Student: The target is an OsmC family protein from a Dehalococcoidia bacterium. How can a minibinder satisfy a site that mixes a strand's backbone hydrogen-bonding groups with greasy side chains and scattered charges?

Target: MTTDRYSKTLVRSYSTGTPGRALVNARNHHFVVDGPSYAGSPGEEIGSGEAFLAGIVSCAVNMVERLARESQIPLQWVNVTAESVRDNEAAPLYVEVSVFNQMHMNFELTGIDDDQAQELVAAYRRR

Starting binder: GIEIYKKDGVTFVSMDAADNPQIAIPAAQFNLYQVAGAYMLKNTAEEVQEILEKAVEQLLKTPFYKNLEIDVDVYKKDGEINVDIFVKKKQ

The two are predicted to dock like this:
Amino acid sequence: MTTDRYSKTLVRSYSTGTPGRALVNARNHHFVVDGPSYAGSPGEEIGSGEAFLAGIVSCAVNMVERLARESQIPLQWVNVTAESVRDNEAAPLYVEVSVFNQMHMNFELTGIDDDQAQELVAAYRRR
Amino acid sequence: GIEIYKKDGVTFVSMDAADNPQIAIPAAQFNLYQVAGAYMLKNTAEEVQEILEKAVEQLLKTPFYKNLEIDVDVYKKDGEINVDIFVKKKQ
Repeated sequence: MTTDRYSKTLVRSYSTGTPGRALVNARNHHFVVDGPSYAGSPGEEIGSGEAFLAGIVSCAVNMVERLARESQIPLQWVNVTAESVRDNEAAPLYVEVSVFNQMHMNFELTGIDDDQAQELVAAYRRR
Repeated sequence: GIEIYKKDGVTFVSMDAADNPQIAIPAAQFNLYQVAGAYMLKNTAEEVQEILEKAVEQLLKTPFYKNLEIDVDVYKKDGEINVDIFVKKKQ
């Protein structure tokens, strides 16, 4: 038995023949990602920024639930919202390419008190 | 920071994600790969390297990203431009 020092995850994306619409593949799963309609893309399926935020919020849910179990905190349910904020008047990262300047997260935690909620989110934040 | 509040008996926690490296690191990579994608098809590897180095300088001026170390390696392999972006938290 060998233990690898590195863990790898492979994700692929490729064209569909419709400009601005890509297929994304991870293991046995596929989903569609669209560019925005203002750039001439279909704008119907989720965008790449939304796919990125989906990874962030789902990881937050899994981590908070894990931390609650490890700390024996009786968390019943957790809902996480992430909002990225782009300042359209701020200097772009590079010519015509901008990035979000801020991200705000909101955690809805059910079944626990305020001290337990603070402990969980602080532990999440440290990770 | 972190802000805790109650609404209708349910506890909510709001936070600015700037200090969480599990968020800041992939966010930096995401944004820098967006720049790479915008310029890879019409520029040489050296030009893409320079573009990304300038983008890193601008990114690190942003408080959300200021505590990161970022290295960019752009090279050509088998006729294709490859971009590796390494991001970690400052020590």

Tutor: It has to match each kind of chemistry in place. All structures and mutation effects here are computed, not measured. Each mutant alters the template, our best binder so far.

Student: Is Phe12Asp + Ala55His predicted to be enhancing, neutral or detrimental?

Tutor: Detrimental. In the template, Phe12 lies against target Glu108 and Ala55 against target Leu93. The mutant has no reliable placement, so contacts cannot identify the cause.

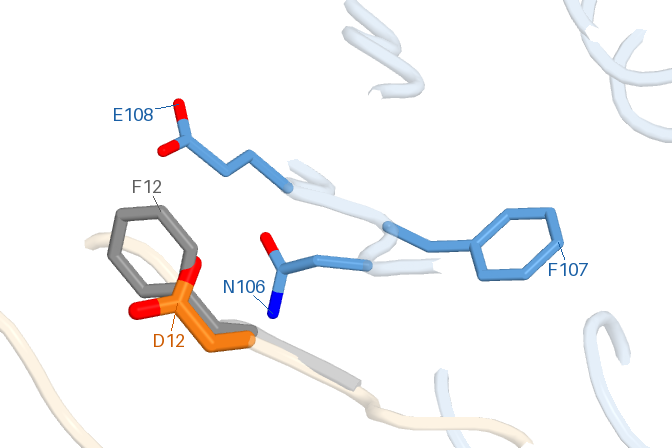
Phe12Asp near target Asn106, Phe107 and Glu108, with the old side chain gray, the new orange and target residues blue. In every panel, a dashed line is a polar contact in that particular model; only those that persist from model to model count as bonds in the text.

Student: Plainly, should Tyr39Trp + Gln58Thr help or harm binding?

Tutor: Neither, really, in the prediction. Trp39, on the binder's first helix, keeps contact with target Tyr94 and replaces a hydrogen bond to Val95's backbone with packing. Thr58, on the second helix, lets go of target Leu93.

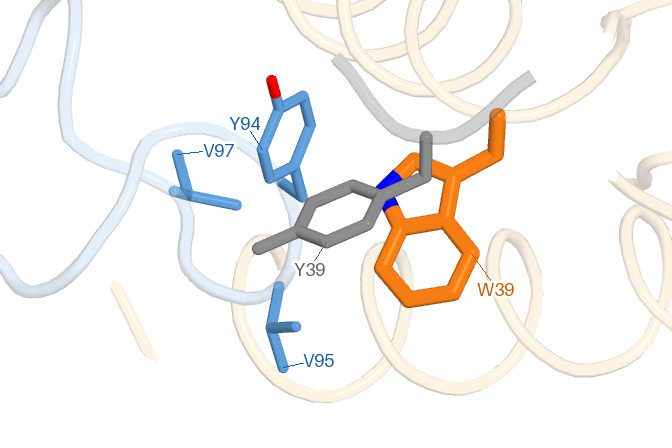
Tyr39Trp near target Tyr94, Val95 and Val97.

Student: Would Val13Asn + Ser14Gly be expected to raise or lower binding?

Tutor: Lower it, and the binding mode becomes uncertain. Val13, on the binder's second strand, pairs backbones with target Phe107 and touches Ala117 and Val121. Asparagine may fit that nonpolar spot poorly, or glycine may loosen the strand.

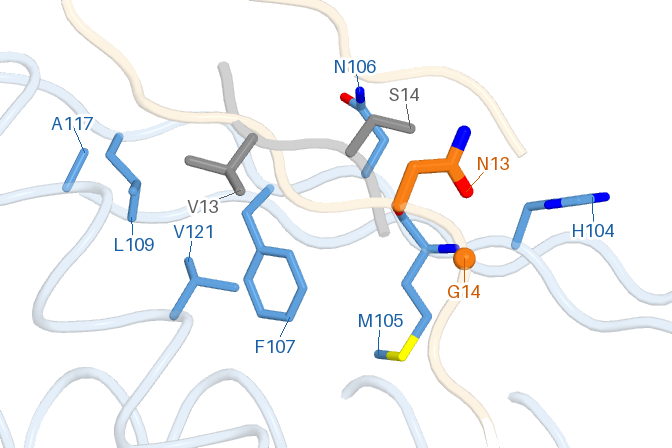
Val13Asn + Ser14Gly laid onto the template's pose, near target Phe107, Ala117 and Val121.

Student: Does Asn20Ser + Gln58Asn do anything to predicted binding?

Tutor: Yes, it strengthens it, and this becomes the template. Ser20, in a loop, and Asn58 keep their respective contacts with target Arg125 and Leu93, and each adds a hydrogen bond to that residue's backbone. Shorter polar groups may reach those atoms more neatly.

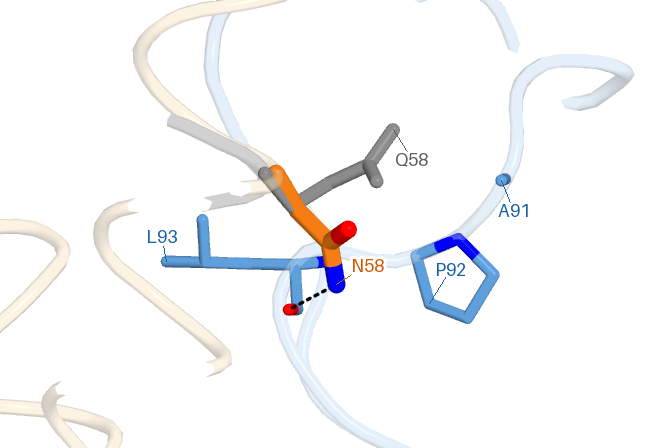
Gln58Asn near target Ala91, Pro92 and Leu93.

Student: Up, down or flat after Phe12Leu + Pro26Ile + Ala55Ile?

Tutor: Predicted far down. These positions faced target Glu108, Phe52 and Leu93, respectively. All remain nonpolar, so shape may be the trouble, but there is no dependable structure to inspect.

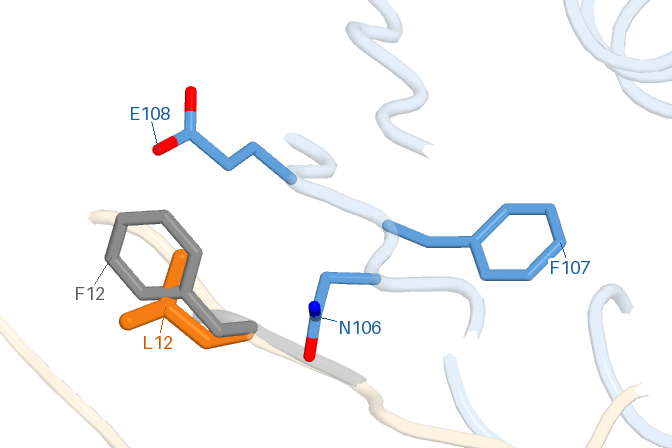
Phe12Leu near target Asn106, Phe107 and Glu108.

Student: How would you classify Pro21Leu?

Tutor: Neutral, as modelled. Pro21, starting the binder's first helix, rests on target Arg127, while leucine only grazes it. That contact seems dispensable.

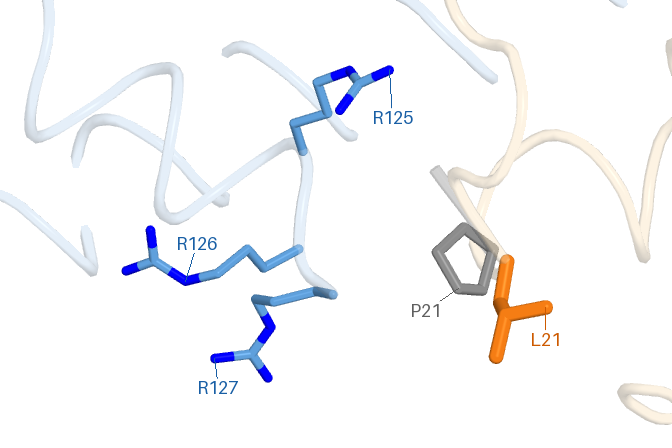
Pro21Leu near target Arg125, Arg126 and Arg127.

Student: Does Thr11Ser + Ala55Met help or harm?

Tutor: Neither, by prediction. Ser11 retains threonine's hydroxyl, its hydrogen bond to target Asp114 and its backbone pairing with Leu109. Met55 shifts from target Leu93 to Tyr94, and binder Lys6 loses its salt bridge to Asp114.

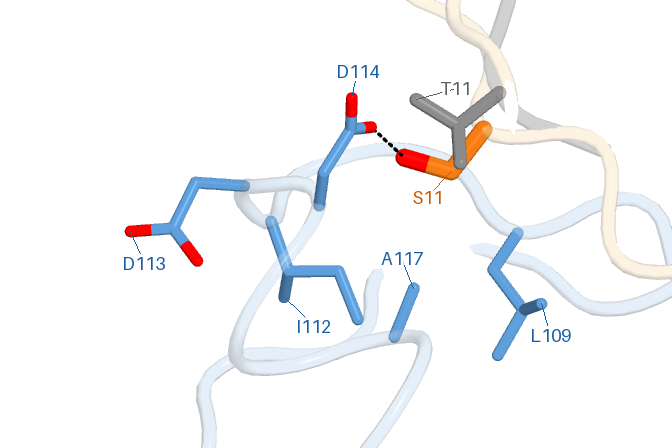
Thr11Ser near target Leu109, Asp114 and Ala117.

Student: Would Val13Leu raise or lower binding relative to the template?

Tutor: Most likely lower it, with no convincing pose predicted. Valine nestles among target Leu109, Ala117 and Val121. Leucine and the earlier asparagine both lack its strand-favoring beta branch, so I infer that shape matters beyond greasiness.

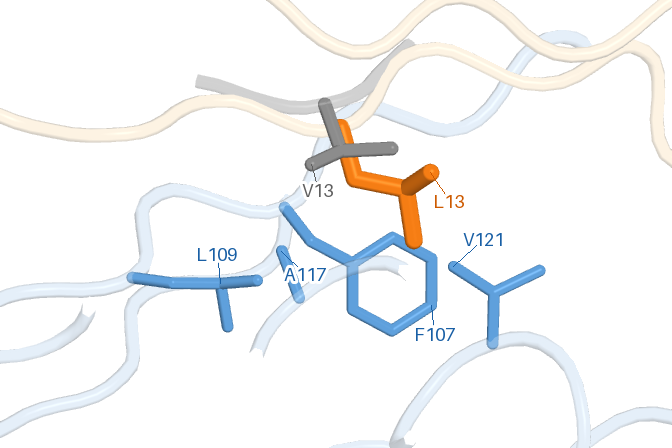
Val13Leu near target Phe107, Leu109, Ala117 and Val121.

Student: Does Phe12Leu + Phe30Val + Leu32Glu do anything?

Tutor: Yes, predicted binding weakens greatly and the placement is unreliable. Phe30, on the first helix, covered target Gly49, Phe52 and Phe100, while Leu32 hardly reached the target. Losing aromatic surface could be costly. Every mutant replacing Phe12 has fallen, though always with other mutations present.

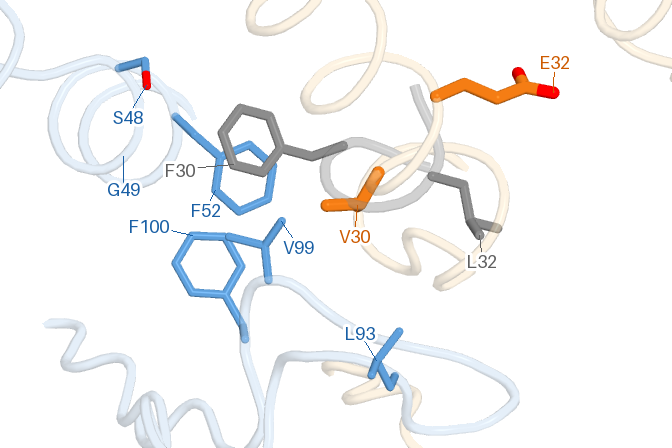
Phe30Val and Leu32Glu near target Gly49, Phe52, Leu93 and Phe100.

Student: Up, down or flat after Phe30Tyr + Ile51Ala + Thr62Ser?

Tutor: Flat, in the model. Tyr30 keeps a ring on target Phe52 and hydrogen-bonds to Gly49's backbone. Ala51 gives up target Tyr94, and Ser62, like threonine, merely brushes Asn101. Gains and losses may cancel.

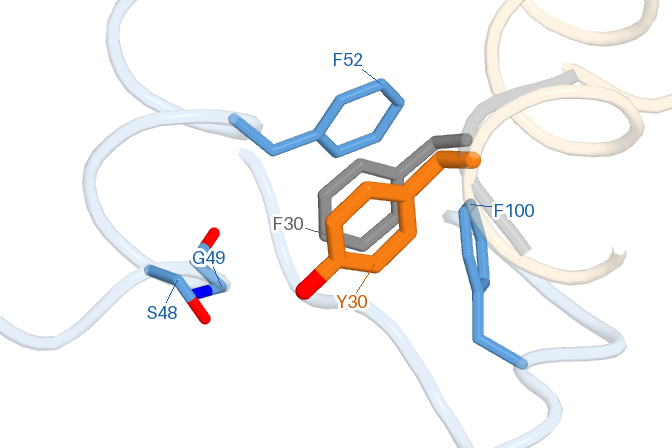
Phe30Tyr near target Ser48, Gly49, Phe52 and Phe100.

Student: Is Asn31Met + Tyr39Gly enhancing, neutral or detrimental?

Tutor: Predicted neutral. Asn31, on the first helix, touches target Val99, and methionine also reaches Leu93 and Phe100. Gly39 nearly abandons target Tyr94, but binder Val35 and Ala38 now meet it, perhaps compensating.

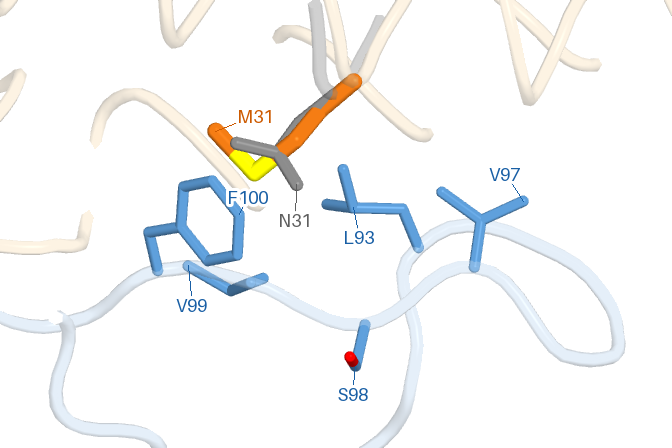
Asn31Met near target Leu93, Val99 and Phe100.

Student: Should Ile4Tyr + Asp16Tyr + Lys54Leu help or harm?

Tutor: It harms predicted binding. Tyr16, on the second strand, rests on target His104 but forfeits a backbone hydrogen bond to Arg125. Tyr4 adds target Gln118 to its Asp114 contact, and Leu54 stays on Tyr94. Lost polar bonding may outweigh the added packing.

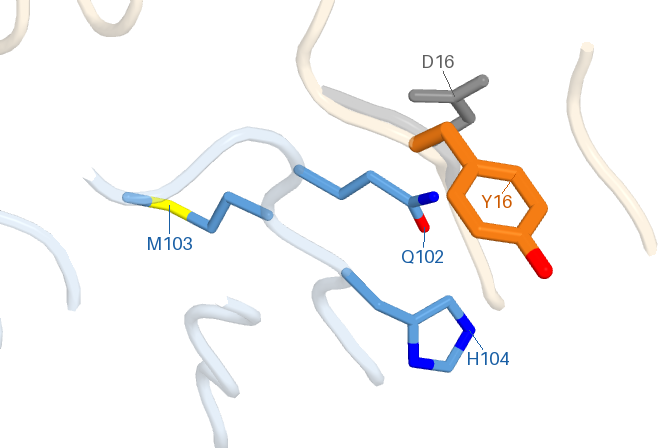
Asp16Tyr near target Gln102, Met103 and His104.

Student: Would Ser20Tyr + Lys54Arg be expected to raise or lower binding?

Tutor: Lower it. Tyr20 moves the hydrogen bond from target Arg125's backbone to Tyr124's, and binder Ile2 loses its hold on that helix. The bulky ring may displace it, although Arg54, still on target Tyr94, could also be responsible.

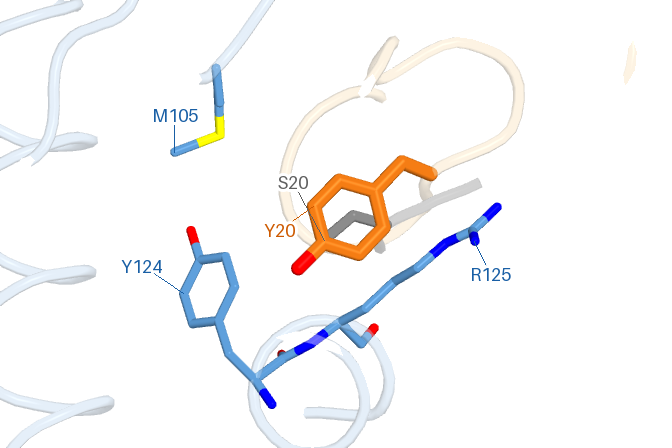
Ser20Tyr near target Met105, Tyr124 and Arg125.

Student: Does Asn31Asp do anything at all?

Tutor: Yes, it strengthens predicted binding and joins the template. Asp31 still touches target Val99, and gains a salt bridge with Arg86 plus packing and a backbone hydrogen bond at Phe100. A carboxylate plausibly serves these polar partners better than the amide or methionine.

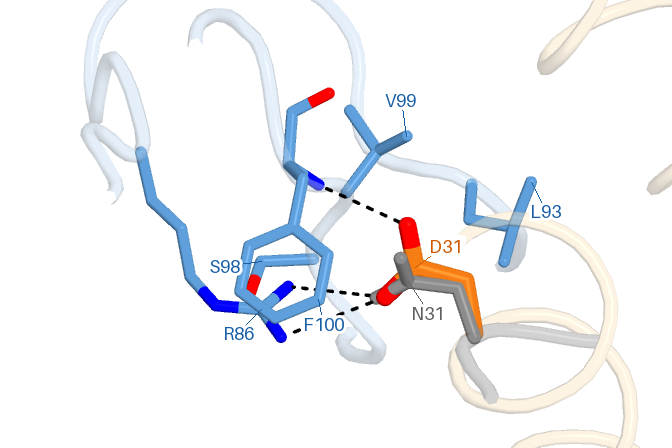
Asn31Asp near target Arg86, Val99 and Phe100.

Student: Up, down or flat after Tyr39Val?

Tutor: Predicted flat. Valine still meets target Tyr94, while binder Asn58 releases Leu93. Together with the tryptophan and glycine mutants, this suggests position 39 is permissive.

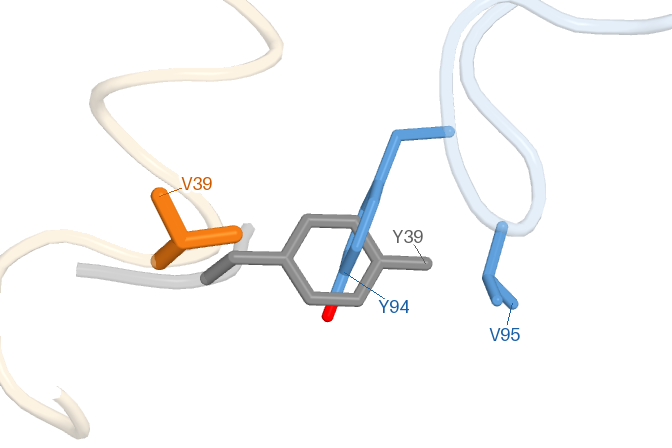
Tyr39Val near target Tyr94 and Val95.

Student: How would you classify Met15Phe + Ile23Val?

Tutor: Enhancing, as computed, and both carry forward. Phe15, on the second strand, preserves methionine's backbone pairing with target Met105 and its contacts with Phe107, Val121, Tyr124 and Arg125. Helical Val23 exchanges target Ile56 for Tyr124. A rigid ring beside a smaller neighbor may fill this hydrophobic patch better, but their contributions are inseparable.

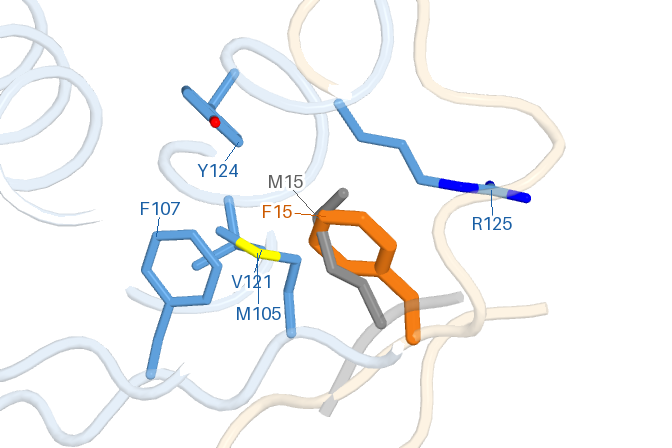
Met15Phe near target Met105, Phe107, Val121, Tyr124 and Arg125.

Student: Does Asp19Glu + Pro26Ala + Phe64Leu help or harm?

Tutor: It helps predicted binding and becomes the template. Asp19 scarcely reached target Arg125, whereas the longer Glu19 forms a salt bridge. Ala26 keeps target Phe52 but leaves Ile56. Leu64, in a loop, stays on target Phe100 and Met103 and gains backbone pairing with Asn101. Binder Gln22 adds hydrogen bonds to target Tyr124 and Arg127, while Asp31 loses its Arg86 bridge. No mutation can be credited alone.

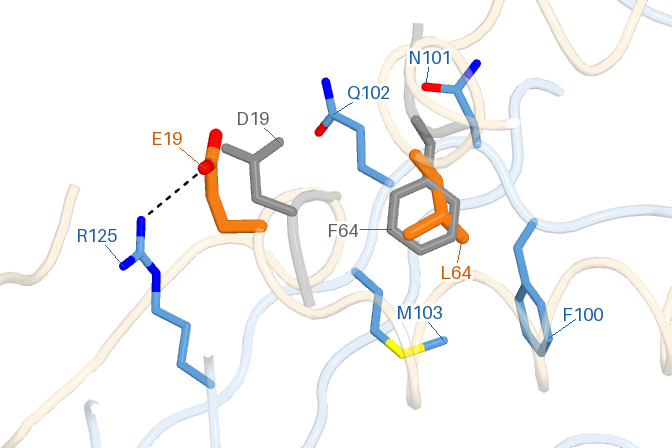
Phe64Leu and Asp19Glu near target Phe100, Asn101, Met103 and Arg125.

Student: Which binder comes out best overall?

Tutor: That last one, predicted to bind far better than the start, with a confidently modelled interface. It carries Met15Phe + Asp19Glu + Asn20Ser + Ile23Val + Pro26Ala + Asn31Asp + Gln58Asn + Phe64Leu.

Final binder: GIEIYKKDGVTFVSFDAAESPQVAIAAAQFDLYQVAGAYMLKNTAEEVQEILEKAVENLLKTPLYKNLEIDVDVYKKDGEINVDIFVKKKQ

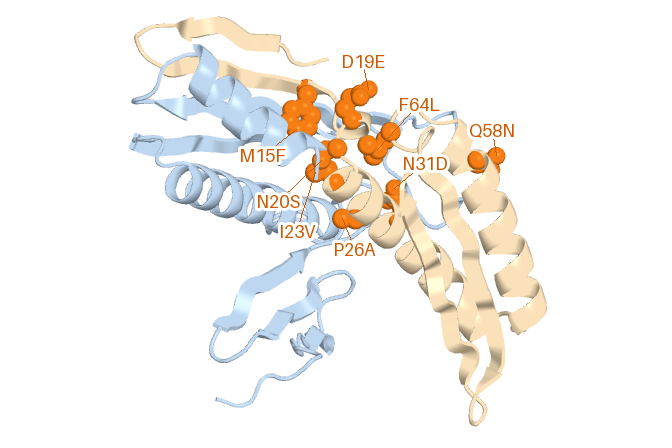
The final complex, with the target pale blue, the binder pale orange and side chains differing from the start as orange spheres.

Student: So what does this target want?

Tutor: The predictions favor a binder strand pairing through positions 11, 13, 15 and 17 with target Leu109, Phe107, Met105 and Met103. They favor a hydroxyl at 11, valine at 13 and a large hydrophobic side chain at 15. On the binder's first helix, compact residues at 23 and 26 accompany an aromatic at 30 facing target Phe52.

Around this core, they favor Glu19 and a small polar residue at 20 toward target Arg125, with Asp31 and Leu64 at target Phe100. Positions 21 and 39 appear tolerant. Avoid leucine at 13 and, more tentatively because the mutations came in groups, polarity at 13, tyrosine at 16 or 20, replacing Lys54, and removing the rings at 12 or 30.